# Variants of a minibinder against sulfur carrier protein CysO

The target was the sulfur carrier protein CysO.

Target sequence: MKMKITVRAFADYREIIGKEMELLLPAEKTIGGLLADLGDRYPNLRREMFTPAGELKEFINIFINGRNIAFLKNMATPLSDGDIIALFPPVAGG

Starting binder sequence: EKEEKELEILKDIVLFAAKNAKKSGNKRILDELRIFLKKNWKEHRKSLSKEGKKQFKEIVELYKKLFKEKNQ

All structures, and all judgements of whether binding rose, fell or held, were computed rather than measured.

## The binder helices facing target F88, V91 and R67

The first mutant combined E6R and E32K. In the starting binder, E6 on helix 1 lay against target V91, while E32 on helix 2 formed a salt bridge with target R67 and touched target F71. Computed binding went down sharply, and the starting sequence remained the working design. The mutant could not be placed reliably on the target. A lysine at position 32 would probably repel R67, although either charge reversal could have contributed.

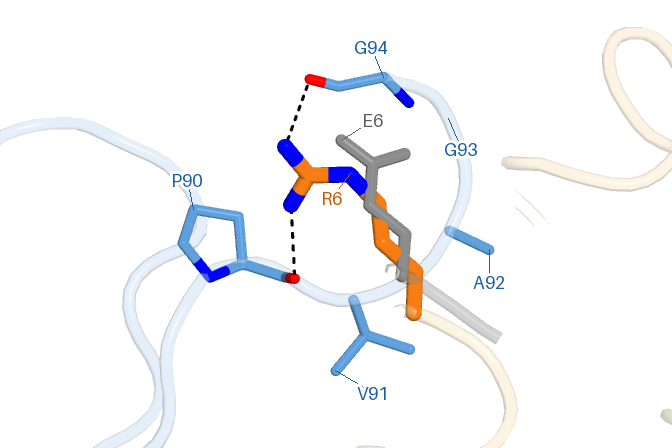
Binder mutation E6R beside target P90 through G94, with the old side chain in gray, the new one in orange and target residues in blue. Throughout, dashed lines are the polar contacts of just the one model drawn; the discussion ignores those that don't recur across predictions.

F16W was paired with E32L. Binder F16, on helix 1, rested against target F63, G66, A86 and F88, and E32 supplied the bridge to target R67. This mutant came out far behind in the prediction and was set aside. With no dependable model of the complex, the cause could only be inferred: tryptophan may have been too bulky for the site, and leucine could not pair with the arginine's charge.

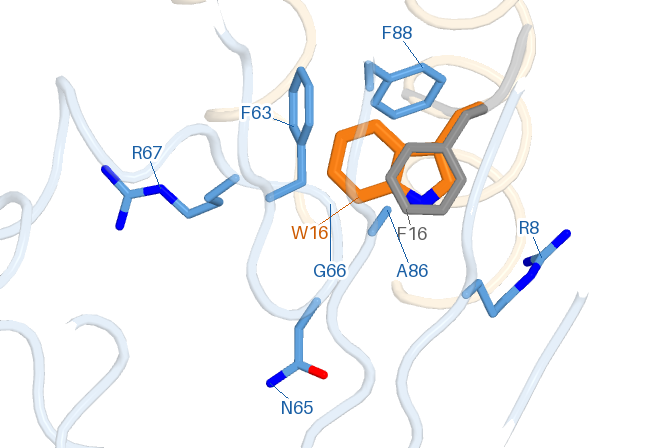
Binder mutation F16W, overlaid on the earlier pose, with target residues including F63, G66, A86 and F88.

F16T and E32A put smaller side chains at the same binder positions, which had faced the target's F63 patch and R67, respectively. The result was a much poorer predicted binder, and neither mutation was kept. No trustworthy binding arrangement emerged. Threonine would cover less hydrophobic surface than phenylalanine, and alanine could form no salt bridge, so both helices may have lost support.

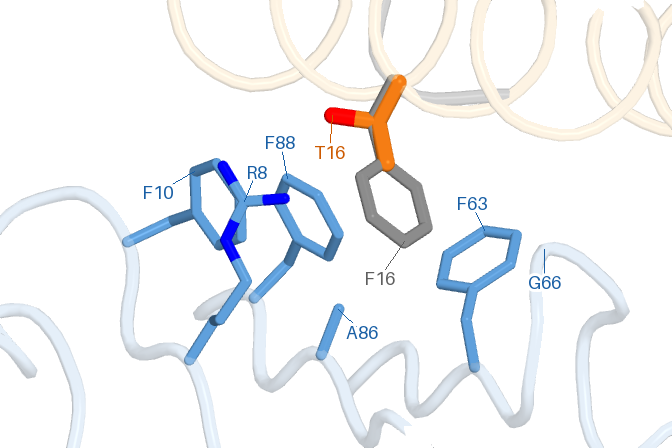
Binder mutation F16T, overlaid on the earlier pose, near target F10, F63, A86 and F88.

The next mutant carried I9W and E32Y. Binder I9, on helix 1, sat among target A11, F88, P89 and V91, while E32 met target R67 and F71. The modelled interface deteriorated severely, leaving the working design unchanged. The binder's position became uncertain. Crowding by tryptophan and loss of the acidic partner for R67 were both plausible causes.

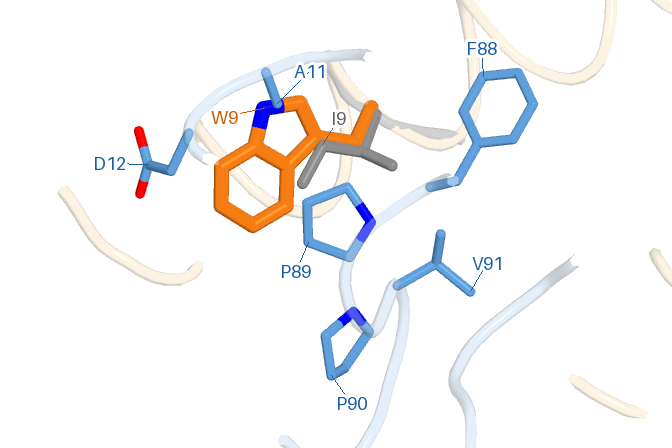
Binder mutation I9W, overlaid on the earlier pose, among target A11, F88, P89 and V91.

## The target loops at P89, F59 and N65

I9L was combined with E43R. The former rearranged the branching of the binder side chain that touched target A11, F88, P89 and V91, and the latter replaced a helix 2 glutamate that only grazed target F59. Computed binding stayed about level, and the mutant was not adopted. L9 kept F88, P89 and V91 but lost A11, while R43 settled against F59. Elsewhere, binder E6 gained a hydrogen bond to the backbone of target G93, and binder K19 came close to the similarly charged target R8. Small gains and losses may have cancelled.

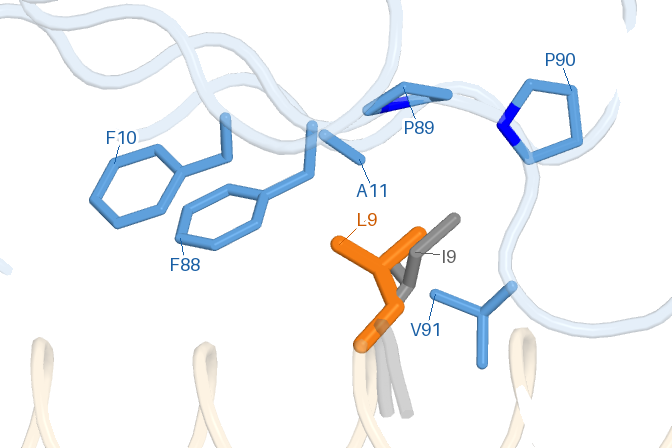
Binder mutation I9L with target residues including A11, F88, P89 and V91.

Another mutant joined N20Q to E43R. Binder N20, on helix 1, contacted the target loop residues N65 and G66, and E43 lay at the edge of target F59. The modelled interface improved greatly, and this mutant became the working design. Q20 retained both loop contacts, R43 lay against F59, and binder F16 now also reached target I84. The longer glutamine may have fitted the loop better, and arginine offered a broad, cationic surface suited to an aromatic ring. Since E43R had brought no net gain alongside I9L, a role for N20Q seemed likely, but neither mutation was tested alone.

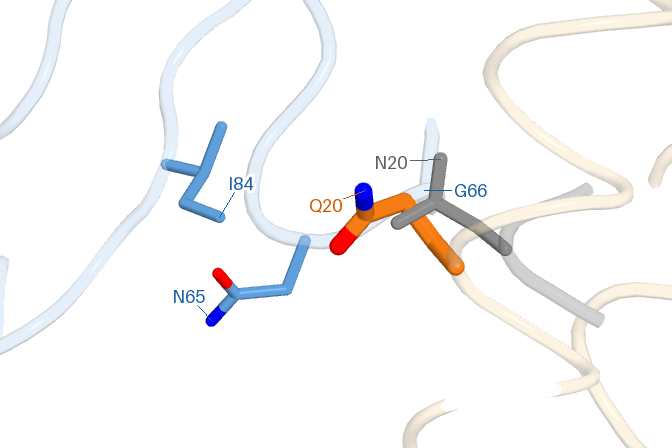
Binder mutation N20Q beside target N65, G66 and I84.

## The surface around target N61 and R67

On the new background, E32Y was combined with F36N. Both sites lay on binder helix 2, where E32 engaged target R67 and F71 and F36 covered target N61. Computed binding fell steeply, and the pair was dropped. The prediction gave no reliable complex. Giving up a salt bridge and an aromatic contact on neighbouring turns may have loosened this helix from the target.

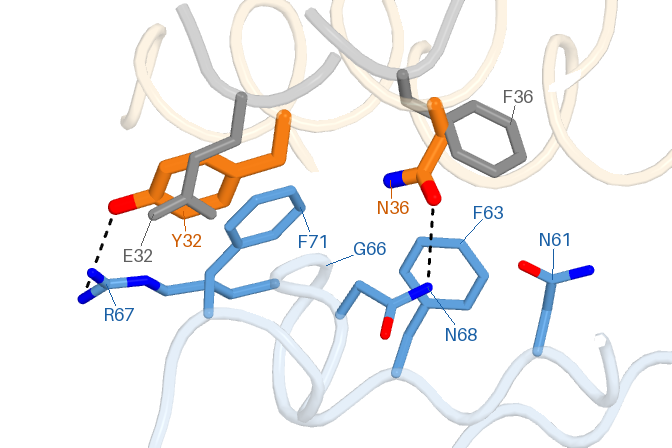
Binder mutations E32Y and F36N near target N61, F63, R67 and F71.

I13F and K23V both altered helix 1. Binder I13 was nestled against target N61, F63 and F88, whereas K23 made only marginal contact with target I84. The mutant was a far poorer predicted binder than the working design, which was retained. Its contacts could not be assigned with confidence. A phenyl ring may have been too large for the space occupied by I13, though an effect of valine, which favors helices less than lysine does, could not be excluded.

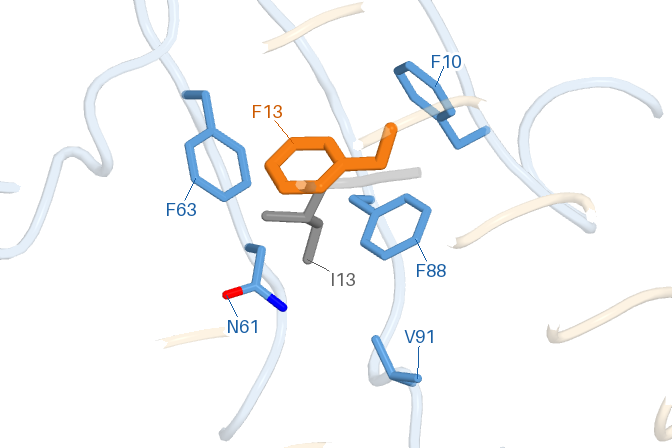
Binder mutation I13F with target residues including N61, F63 and F88.

R28K and E32I changed the helix 2 residues beside target R67. Binder R28 leaned on that arginine despite their shared positive charge, while E32 paired with it and touched target F71. This combination came out well behind in the prediction and was discarded. No convincing placement was found. Lysine preserved the positive charge while isoleucine removed the negative one, which probably left an unfavorable environment for R67.

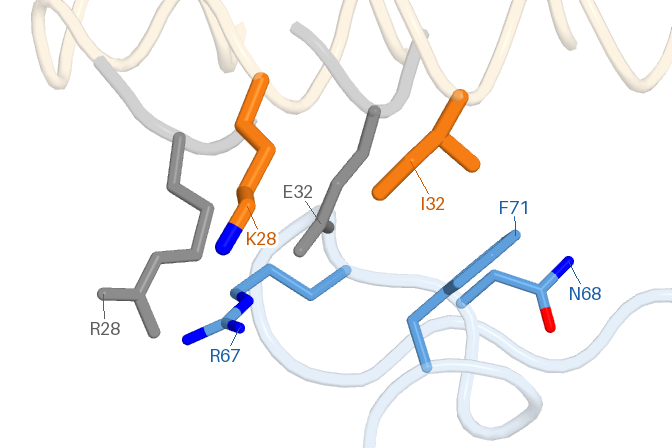
Binder mutations E32I and R28K beside target R67, N68 and F71.

## Target F10, F59 and the C-terminal loop

D12E and R43K each preserved charge. Binder D12, on helix 1, touched target F10 and F88, and R43 rested on target F59. Computed binding went down, so D12 and R43 stayed. E12 held F10 but lost F88, and K43 still contacted F59. The lost contact may have mattered, or lysine may have covered the ring less well than arginine's flat guanidinium group.

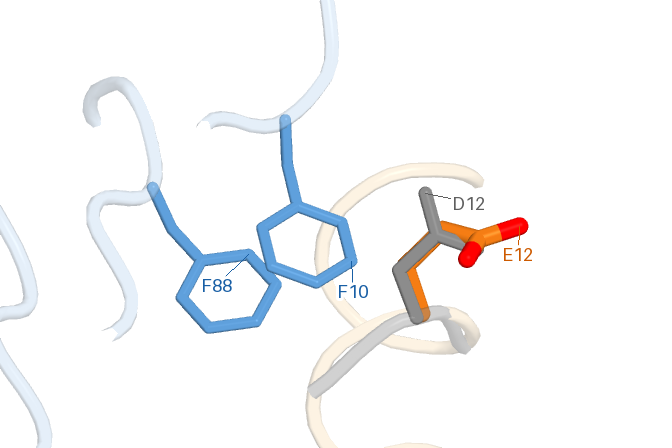
Binder mutation D12E beside target F10 and F88.

E6L was tested with N40Q. In the working design, binder E6 only brushed target P90, V91 and A92, and N40 on helix 2 scarcely reached V91. The mutant came out roughly even in the prediction and was not carried forward. Both L6 and Q40 made contact with V91, and the hydrogen bond from binder H44 moved from the backbone of target A92 to that of V91. The added packing apparently offered little net benefit.

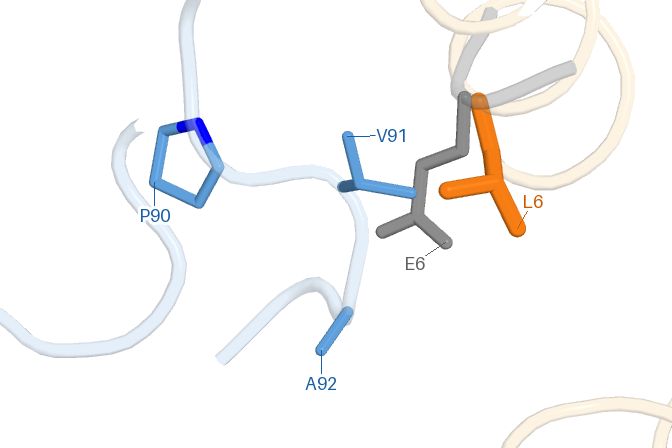
Binder mutation E6L beside target P90, V91 and A92.

E6L was then paired with R28K, changing the binder glutamate at the fringe of target V91 and the binder arginine against target R67. The modelled interface was essentially no better or worse, and the working design stood. L6 again met V91, and binder H44 made the same switch of backbone partner. K28 kept both the contact with R67 and the like-charge pairing, suggesting that the two basic residues were largely interchangeable there.

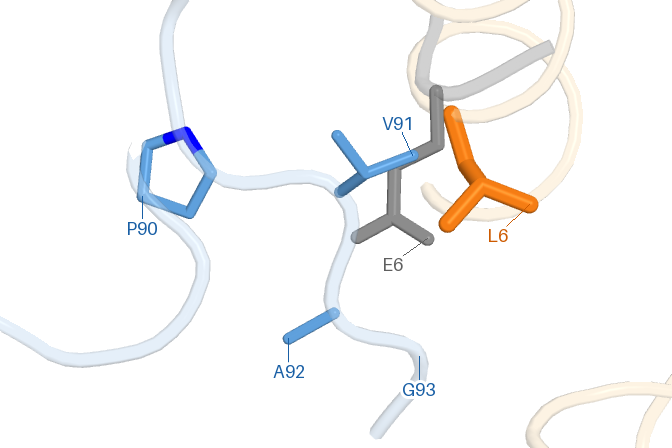
Binder mutation E6L with target P90, V91, A92 and G93.

## The target strands and the region around target F71

F16S was combined with I35Y. Binder F16 lay across target F10, F63, I84, A86 and F88, and I35 on helix 2 touched target F71. The modelled interface deteriorated markedly, and both mutations were rejected. The binder shifted, and neither S16 nor Y35 kept a stable contact with the target. Binder R28 and I29 also lost their packing against target R67, as did binder F36 against target N61. A small polar serine was probably unable to anchor the helix on the hydrophobic strands, although the larger tyrosine may also have displaced the binder.

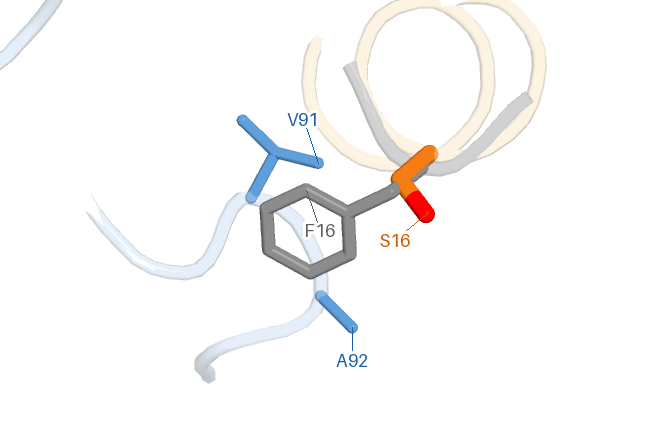
Binder mutation F16S, with the old binder overlaid on the new pose and target V91 and A92 drawn.

E32V and H44M altered separate parts of helix 2. Binder E32 bridged to target R67 and touched F71, while H44 lay against target A92 and G93 and hydrogen-bonded to the A92 backbone. A large drop in computed binding followed, and the working design was kept. The complex was too uncertain to interpret. Loss of the salt bridge fitted the other results at position 32, but methionine also lacked histidine's hydrogen-bond donor.

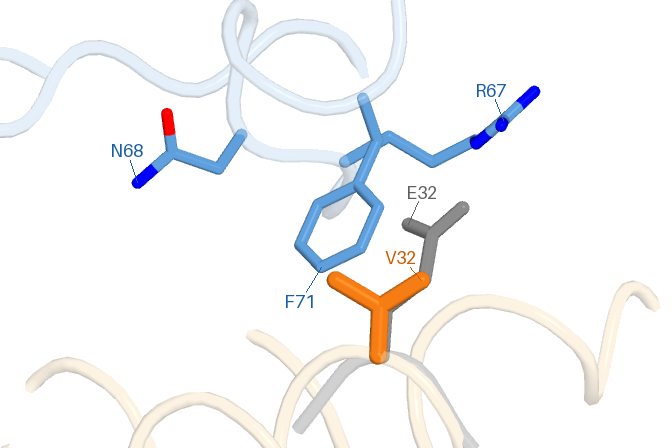
Binder mutation E32V, overlaid on the earlier pose, near target R67, N68 and F71.

## The interface edges at target R67, R8 and V91

N26D was introduced with R28K. Binder N26, in the loop between helices 1 and 2, made glancing contact with target R67, and R28 lay directly against it. Computed binding was about unchanged, and neither mutation was retained. D26 remained at the margin of R67, and K28 behaved much like the arginine it replaced. The added negative charge was probably too poorly placed to form a useful ion pair.

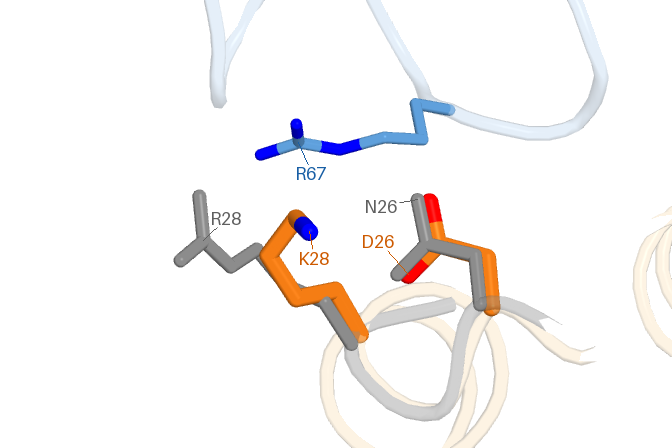
Binder mutations R28K and N26D beside target R67.

K19E was introduced with K70I. Binder K19, on helix 1, sat near the positive charge of target R8, while K70 on helix 3 had no persistent contact with the target. The mutant came out ahead in the prediction and became the working design. E19 formed a salt bridge with R8, and I70 still made no lasting contact. Binder F16 also gained contact with R8, while binder I29 lost its contact with target R67. Turning repulsion into attraction was the likeliest explanation, although a contribution from K70I was not ruled out.

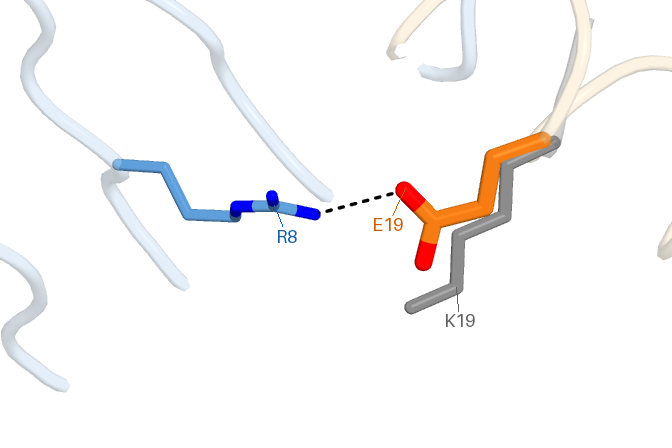
Binder mutation K19E beside target R8.

E6L and D12E were combined on this background. Binder E6 now touched target V91 and A92 and hydrogen-bonded to the A92 backbone, while D12 contacted target F10 and F88. The mutant was a comparable predicted binder and did not replace the working design. L6 kept the packing without the hydrogen bond, and binder H44 also lost its bond to A92. E12 retained both aromatic contacts this time, so the earlier decline with D12E and R43K may have reflected the lysine or the different background.

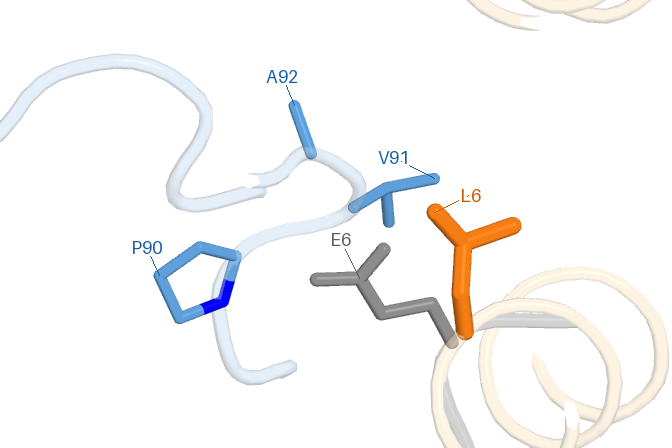
Binder mutation E6L near target P90, V91 and A92.

## The complete interface

The best design overall carried K19E, N20Q, E43R and K70I. It was a far better predicted binder than the start, and its interface was modelled with confidence.

Final binder sequence: EKEEKELEILKDIVLFAAEQAKKSGNKRILDELRIFLKKNWKRHRKSLSKEGKKQFKEIVELYKKLFKEINQ

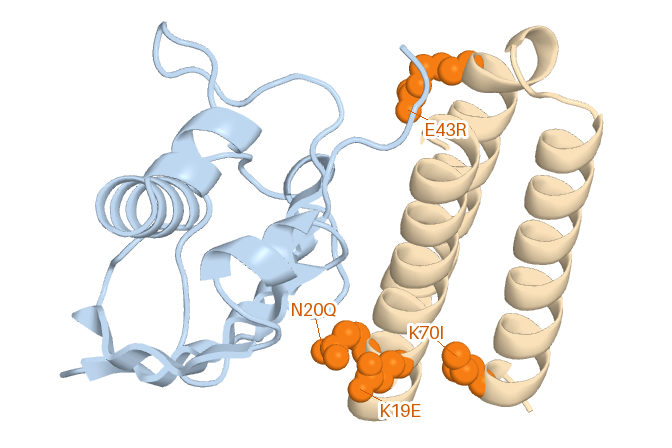
The whole final complex, with the target in pale blue, the binder in pale orange and side chains that differ from the start as orange spheres.

The predictions favored a closely fitted hydrophobic face on binder helix 1: isoleucine or possibly leucine at position 9 against target F88, P89 and V91, isoleucine at 13 against target N61, F63 and F88, and phenylalanine at 16 across the target's strands. On helix 2, the preferred design kept E32 paired with target R67, I35 on target F71, F36 on target N61, and H44 hydrogen-bonded to the backbone of target A92 and G93.

Around this core, the predictions favored an acid at binder position 19 opposite target R8, glutamine at 20 against target N65 and G66, and arginine at 43 on target F59. Leucine at 6, aspartate at 26, lysine at 28 and glutamine at 40 were tolerated without evident benefit.

Because mutations came in pairs, individual effects remained inferences. The most consistent warning was against replacing binder E32, since every mutant lacking it fell far behind in the prediction. The results also argued against replacing binder F16 with a larger or a small polar residue and, on thinner evidence, against bulky aromatics at binder positions 9 and 13.